A tryptophan marks this site on the DUF2693 domain-containing protein from Gualtarvirus. It lies in a β-strand whose backbone is available for hydrogen bonding, near a group of lysines and arginines. The binder was a 124-residue nanobody, numbered here sequentially along its chain. All structures and binding effects below were computed, and none is an experimental measurement.

Target sequence: MELTDTQYIHIRELLRATLKSDTCKVVFIKADGTERIIRCTLDFDIIPEEHYPQTNQEQIIESNDKLKRTAIRVFDVDSLGWRSFKPETVVSINGIKTKDLGIF

Starting nanobody: EVQLVESGGGLVRAGGSLRLSCAASLRTFSIIIDEMGWFRQDPGKEREFVAAIDMDTGSTSYPDSVKGRFTISKDNARNAVYLQMNNLKPEDTAVYYCAVSLYDLRDIRDVDYWGQGTQVTVSS

Predicted starting complex, target first:
Amino acid sequence: MELTDTQYIHIRELLRATLKSDTCKVVFIKADGTERIIRCTLDFDIIPEEHYPQTNQEQIIESNDKLKRTAIRVFDVDSLGWRSFKPETVVSINGIKTKDLGIF
Amino acid sequence: EVQLVESGGGLVRAGGSLRLSCAASLRTFSIIIDEMGWFRQDPGKEREFVAAIDMDTGSTSYPDSVKGRFTISKDNARNAVYLQMNNLKPEDTAVYYCAVSLYDLRDIRDVDYWGQGTQVTVSS
């Protein structure tokens, strides 16, 4: 089911806010239909300084046009590097299923 | 940032083989390359997906037009991928671009980094 623009913006903002406050367990679906589970964060108090974005890190900067539906870039704390996922493919965050967030 | 260097293109007769290589060099940013792969482009047309490999699991993906003839493989130590192209046909003539995604290559909008391209020409 395709998300409306309002639903998309809402879930994107909720995911980013949650990720900025802690390490989260995110489950999402890749394009091949398989589940991927990552432990990740956007909290720079958790991210080691050697992995901070450099001055030319435009890929991490949140777009002013959120309707472009770009992937969220997050720091994977187990692999110690940056990964991406699309908000609309997320099944759950911290065990809370996105369908249970009252957005749909 | 990621810089991609392709090699291995050239001229080959129909029925022949070529092996393309692409190496990614990571500069100052710790990113995890999720998929690497190849697109190709005829003059005046849009880029067409050719092959992808998940750099973690090794899972591969191909469109029907090349399935069975092309094989993608990886070398994680070098952040590199290789495209073995067998039984080449004149319609495989194109510029081949290495592509990298931090997510998934099946949607061209998800490609994060592109190479400069290498020409493959298949003559009758």

In the starting model, the binder's CDR1 residues Ser30 and Ile32 made backbone hydrogen bonds with that tryptophan, target Trp82. Binder Asp34, Glu35 and Asp54 formed salt bridges within the target's basic patch of Lys30, Arg36 and Arg83. In CDR3, Leu102 and Tyr103 lay along the target strand around Ser84, while Asp110 and Asp112 paired with target Lys86 and Arg73, respectively. Each trial was built on the running best and compared with it.

Trial 1, R106S in CDR3, was predicted to be harmless, and the starting design remained the running best. The arginine had only grazed the target loop at Ala31 and Asp32, and serine kept a faint contact with Ala31. Nearby, binder Tyr103 gained a hydrogen bond to the backbone of target Ile29, while binder Asp104 lost contact with target Ala31. The long, charged side chain apparently contributed little.

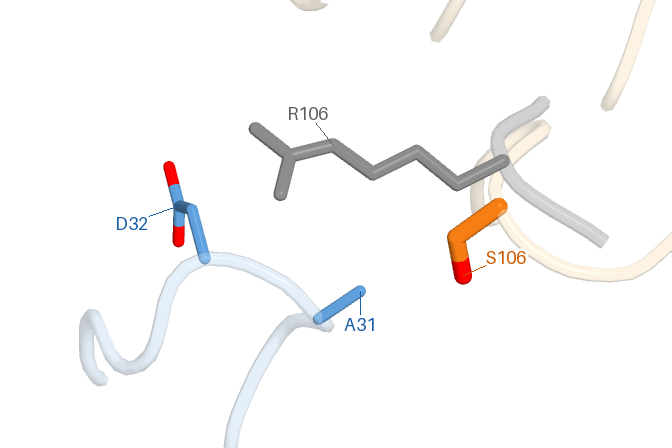
R106S near target Ala31 and Asp32, with the old side chain in gray, the new one in orange and target residues in blue. Here and below, any dashes link polar atoms that lie close in one sampled model; some don't hold up in repeat predictions, and the text doesn't count them.

Trial 2, F29L in CDR1, was predicted to be tolerated but brought no gain and was not kept. Phenylalanine had rested against target Pro53, Ile60 and Trp82, whereas leucine found no consistent partner. Losing this hydrophobic contact without penalty suggested that the ring was not an anchor.

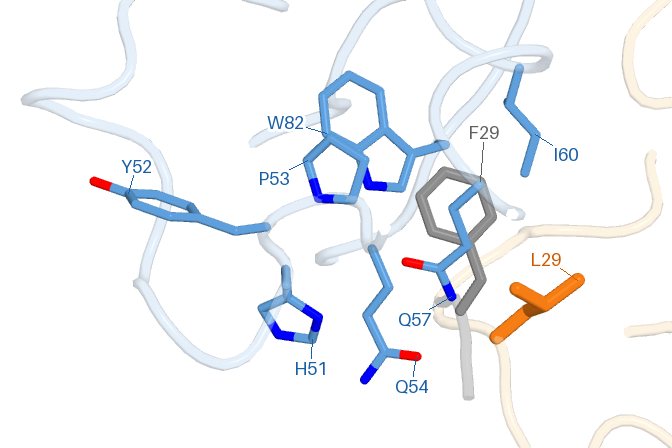
F29L with target Pro53, Ile60, Trp82 and neighboring residues.

In trial 3, Y103L in CDR3 outperformed the starting design in silico and became the running best. Leucine contacted the same target residues as tyrosine: Phe28, Ser84, Phe85 and Lys86. The adjacent binder Leu102 gained contacts with target Trp82 and Arg83, although binder Glu1 came close to the like-charged target Glu58. A smaller side chain may have covered this surface while letting the loop settle more easily against the strand.

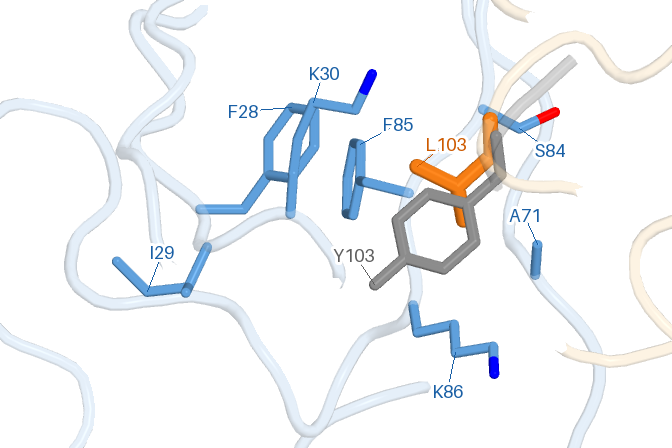
Y103L beside target Phe28, Ser84, Phe85 and Lys86.

T28Q, the CDR1 substitution of trial 4, made no appreciable difference in silico and was set aside. Threonine and glutamine both merely brushed target Gln54, as expected for a position at the rim. Elsewhere, the approach of binder Glu1 to target Glu58 disappeared, as did a salt bridge between binder Asp104 and target Lys30.

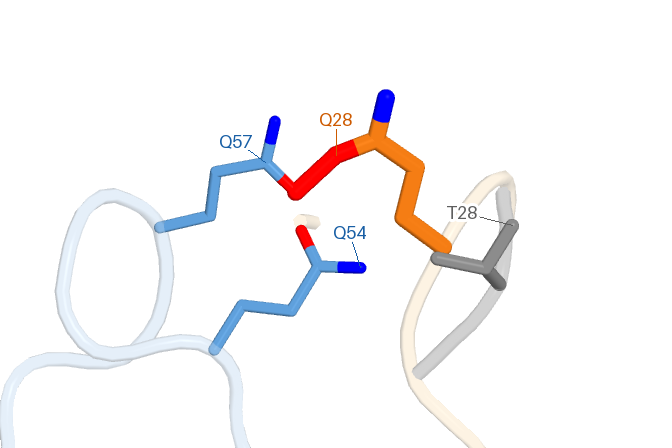
T28Q near target Gln54 and Gln57.

Trial 5 introduced L103T, which was predicted to be advantageous and was carried forward. Threonine no longer reached target Phe28, but it stayed against Ser84, Phe85 and Lys86 and added a backbone-mediated hydrogen bond with target Lys30. The salt bridge to target Arg83 passed from binder Asp34 to Asp56, and binder Ile32 and Leu102 lost contact with target Ser79 and Arg73, respectively. A close fit of the loop seemed to matter more here than the amount of hydrophobic surface.

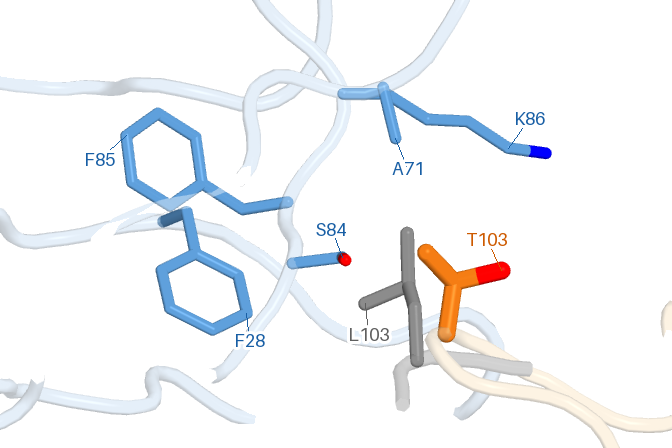
L103T with target Phe28, Ser84, Phe85 and Lys86.

In trial 6, I32L in CDR1 underperformed in silico and was discarded. Leucine preserved the backbone hydrogen bonding with target Trp82 and the contacts with Gly81 and Arg83, and it also leaned on Trp82, so the contacts did not explain the decline. One possibility is that β-branched isoleucine better supports the extended backbone needed for pairing with a strand.

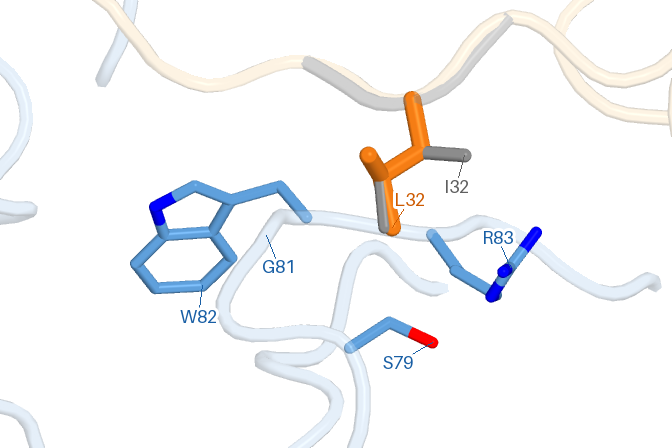
I32L beside target Ser79, Gly81, Trp82 and Arg83.

Trial 7 combined F29P, T57S and T103V, a set predicted to be tolerated, and the running best stood. Binder Phe29 no longer held a stable contact in the running best, and proline made none either. In CDR2, serine lost the threonine's marginal contact with target Arg36. Valine at 103 still met target Ser84 and Lys86, but lacked the Phe85 contact and the hydrogen bond with Lys30. Valine's similarity in shape to threonine may have helped, although opposing effects among the substitutions could not be excluded.

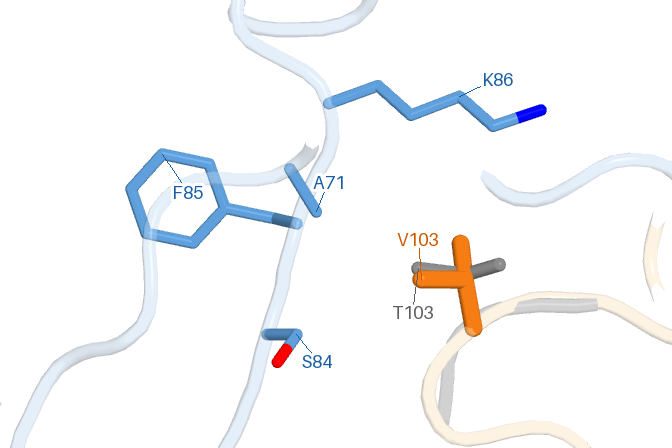
T103V with target Ala71, Ser84, Phe85 and Lys86.

T57N alone, in trial 8, was predicted to be harmful and was dropped. Asparagine gave up the threonine's slight contact with target Arg36, while binder Thr28 gained one with target Gln54. Serine had lost the same Arg36 contact in a design that held level, so that loss was an unconvincing explanation. Asparagine may instead have altered the CDR2 turn that presents binder Asp54 and Asp56.

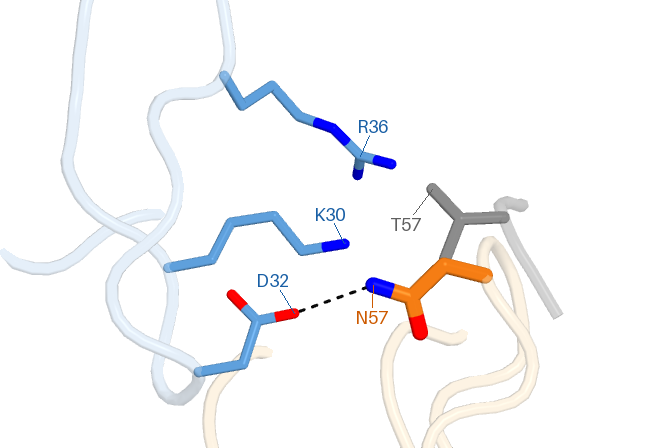
T57N near target Lys30, Asp32 and Arg36.

Trial 9 tested D104Y in CDR3, which was predicted to be severely damaging and was not retained. Aspartate had nestled against target Lys30 and Ala31, forming a salt bridge with the lysine and a hydrogen bond to the alanine's backbone. With tyrosine, the nanobody could not be placed reliably on the target. The loss of a compact, negatively charged hydrogen-bond acceptor, the added bulk, or both could have been responsible.

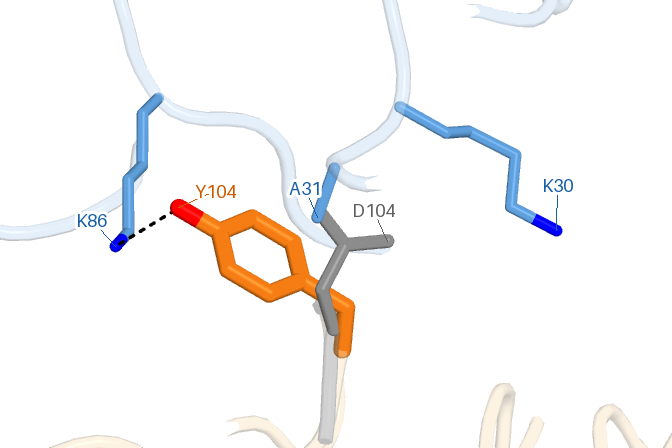
D104Y with target Lys30, Ala31 and Lys86.

In trial 10, I31L in CDR1 was predicted to be helpful and gave a new running best. Both isomers made only glancing contact with target Arg73 and Trp82, leaving the gain unexplained by the contacts. Because this residue sits between binder Ser30 and Ile32, which both pair with the Trp82 backbone, a subtle effect on loop shape was plausible.

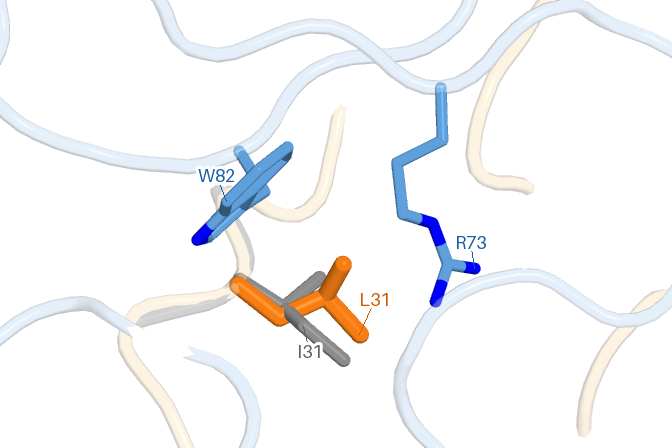
I31L near target Arg73 and Trp82.

Trial 11 brought together I32H, L102Y and T103D, which underperformed by a wide margin in silico and were discarded. Binder Ile32 had lain along target Gly81, Trp82 and Arg83, Leu102 had skimmed Arg73 and Ser84, and Thr103 had rested on Ser84 and Lys86. No dependable model of the complex emerged after the change. Rings and a charge had been introduced along the target strand at once, so this trial could not apportion the blame.

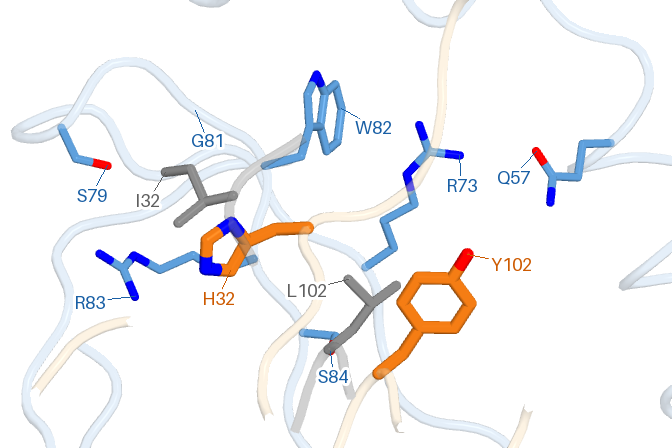
I32H and L102Y with target Arg73, Gly81, Trp82, Arg83 and Ser84.

In trial 12, the combination of T28P, F29Q and T57S outperformed the running best in silico and replaced it. Binder Thr28 had contacted target Glu58, whereas proline only grazed Gln54. Binder Phe29, whose contacts varied between models, had most recently lain against target Glu58, Arg73 and Trp82; glutamine just brushed Glu58 and Arg73. Position 57 remained marginally in touch with target Arg36. The design thus improved while shedding contacts, perhaps because proline stiffened CDR1 or glutamine suited an exposed position, but no single substitution could be credited.

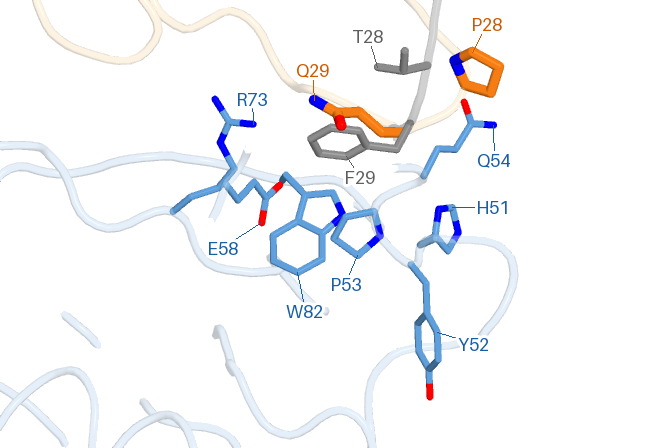
T28P and F29Q near target Gln54, Glu58, Arg73 and Trp82.

L102H, in trial 13, was predicted to be highly harmful and was not adopted. Like leucine, histidine made little contact with target Arg73 and Ser84, but the surrounding interface shifted. Binder Ile32 lost side-chain contact with target Trp82, binder Thr103 left target Phe85 while regaining its hydrogen bond with target Lys30, and binder Asp34 exchanged target Arg36 for Arg83. Leucine may therefore have served mainly to hold the binding loops in place.

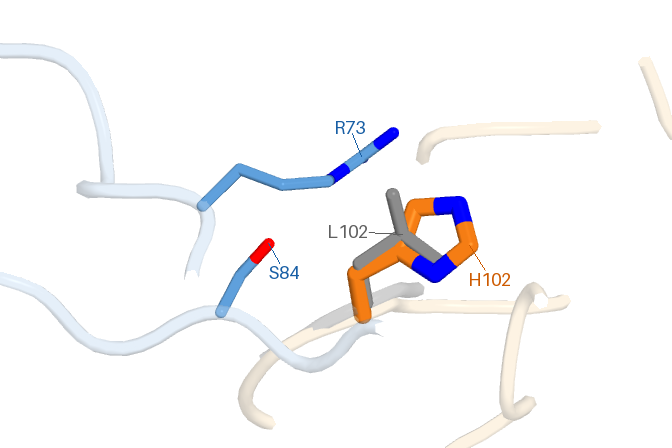
L102H beside target Arg73 and Ser84.

Trial 14 tested L102Y on its own; it was predicted to be strongly damaging, and Leu102 was retained. Tyrosine also only skimmed target Arg73 and Ser84. Binder Thr103 lost its packing against target Phe85 and Lys86, despite hydrogen bonding with target Lys30, while binder Leu31 and Asp34 gained contacts with target Trp82 and Arg83, respectively. Both rings tried at 102 thus appeared to unseat the neighboring residue, and this substitution could have sufficed for the outcome of trial 11.

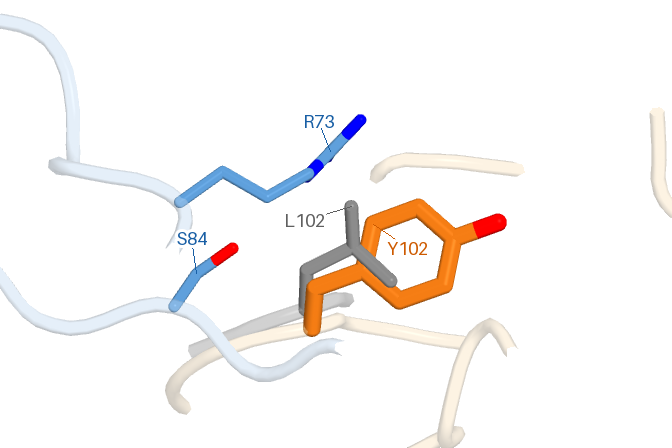
L102Y beside target Arg73 and Ser84.

Trial 15 combined D56E, S59R and T103Y, which underperformed markedly in silico and were not carried forward. In CDR2, glutamate preserved the salt bridges with target Arg36 and Arg83, and arginine formed one with target Asp32, which serine had scarcely reached. Tyrosine extended the contacts of position 103 to target Phe28, Lys30 and the Ile29 backbone. However, binder Asp104 lost its salt bridge with target Lys30, and binder Ile32 its side-chain contact with target Trp82. Earlier results made the tyrosine a suspect, though its effect was not isolated here.

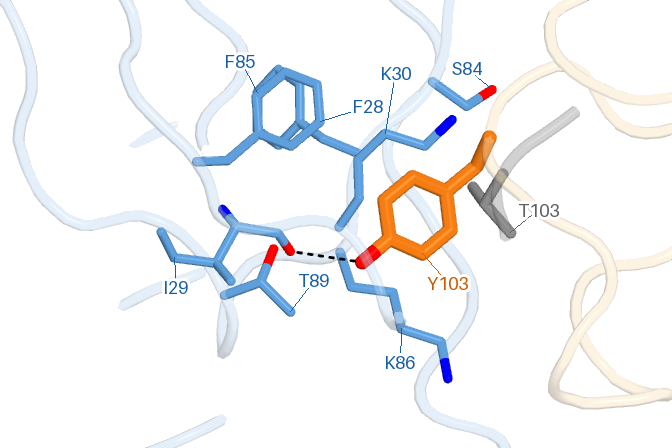
T103Y with target Phe28, Ile29, Lys30, Ser84, Phe85 and Lys86.

In trial 16, T103W was predicted to be very harmful and was discarded. Threonine had fitted against target Ser84, Phe85 and Lys86, whereas tryptophan yielded no credible binding arrangement. Together with the gains from tyrosine to leucine to threonine, this suggested that bulk at 103 hinders the seating of CDR3.

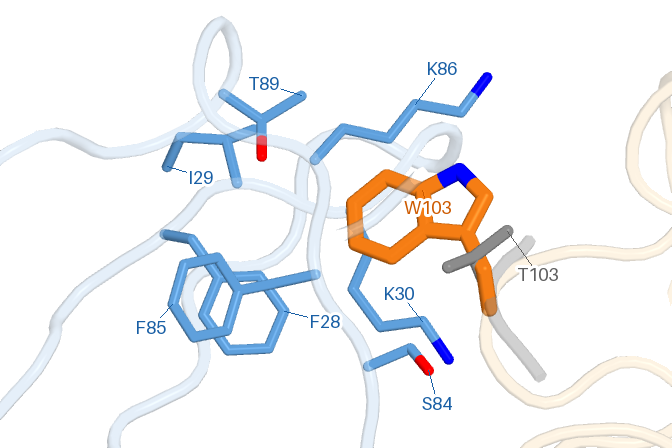
T103W with target Phe28, Lys30, Ser84, Phe85 and Lys86.

The best design overall was that of trial 12, which carried T28P, F29Q, I31L, T57S and Y103T. It far outperformed the starting nanobody in silico, and its interface was modelled with confidence.

Final nanobody: EVQLVESGGGLVRAGGSLRLSCAASLRPQSLIIDEMGWFRQDPGKEREFVAAIDMDSGSTSYPDSVKGRFTISKDNARNAVYLQMNNLKPEDTAVYYCAVSLTDLRDIRDVDYWGQGTQVTVSS

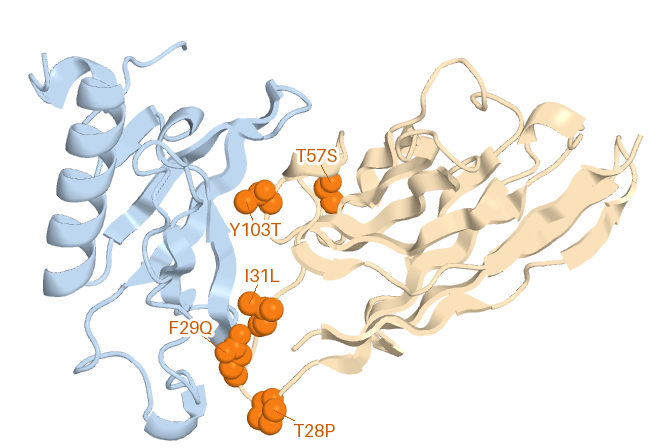
The whole final complex, with the target in pale blue, the binder in pale orange and side chains that differ from the start as orange spheres.

The predictions favored a binder that follows the target strand from Gly81 to Lys86 and meets the basic residues with carboxylates. In CDR1, binder Ser30 and Ile32 paired with the backbone of target Trp82, and Ser30 also hydrogen bonded with target His51. Isoleucine was preferred to leucine at binder position 32 and the reverse at 31, while 28 and 29 needed no large hydrophobic group. Binder Asp34, Glu35, Asp54 and Asp56 engaged the patch of target Lys30, Arg36 and Arg83, although none was varied alone.

In CDR3, the models favored leucine at 102, a compact uncharged residue such as threonine at 103, and aspartate at 104 facing target Lys30 and Ala31, with binder Asp110 pairing with target Lys86. They disfavored asparagine at binder position 57 and, above all, aromatic side chains at 102 to 104.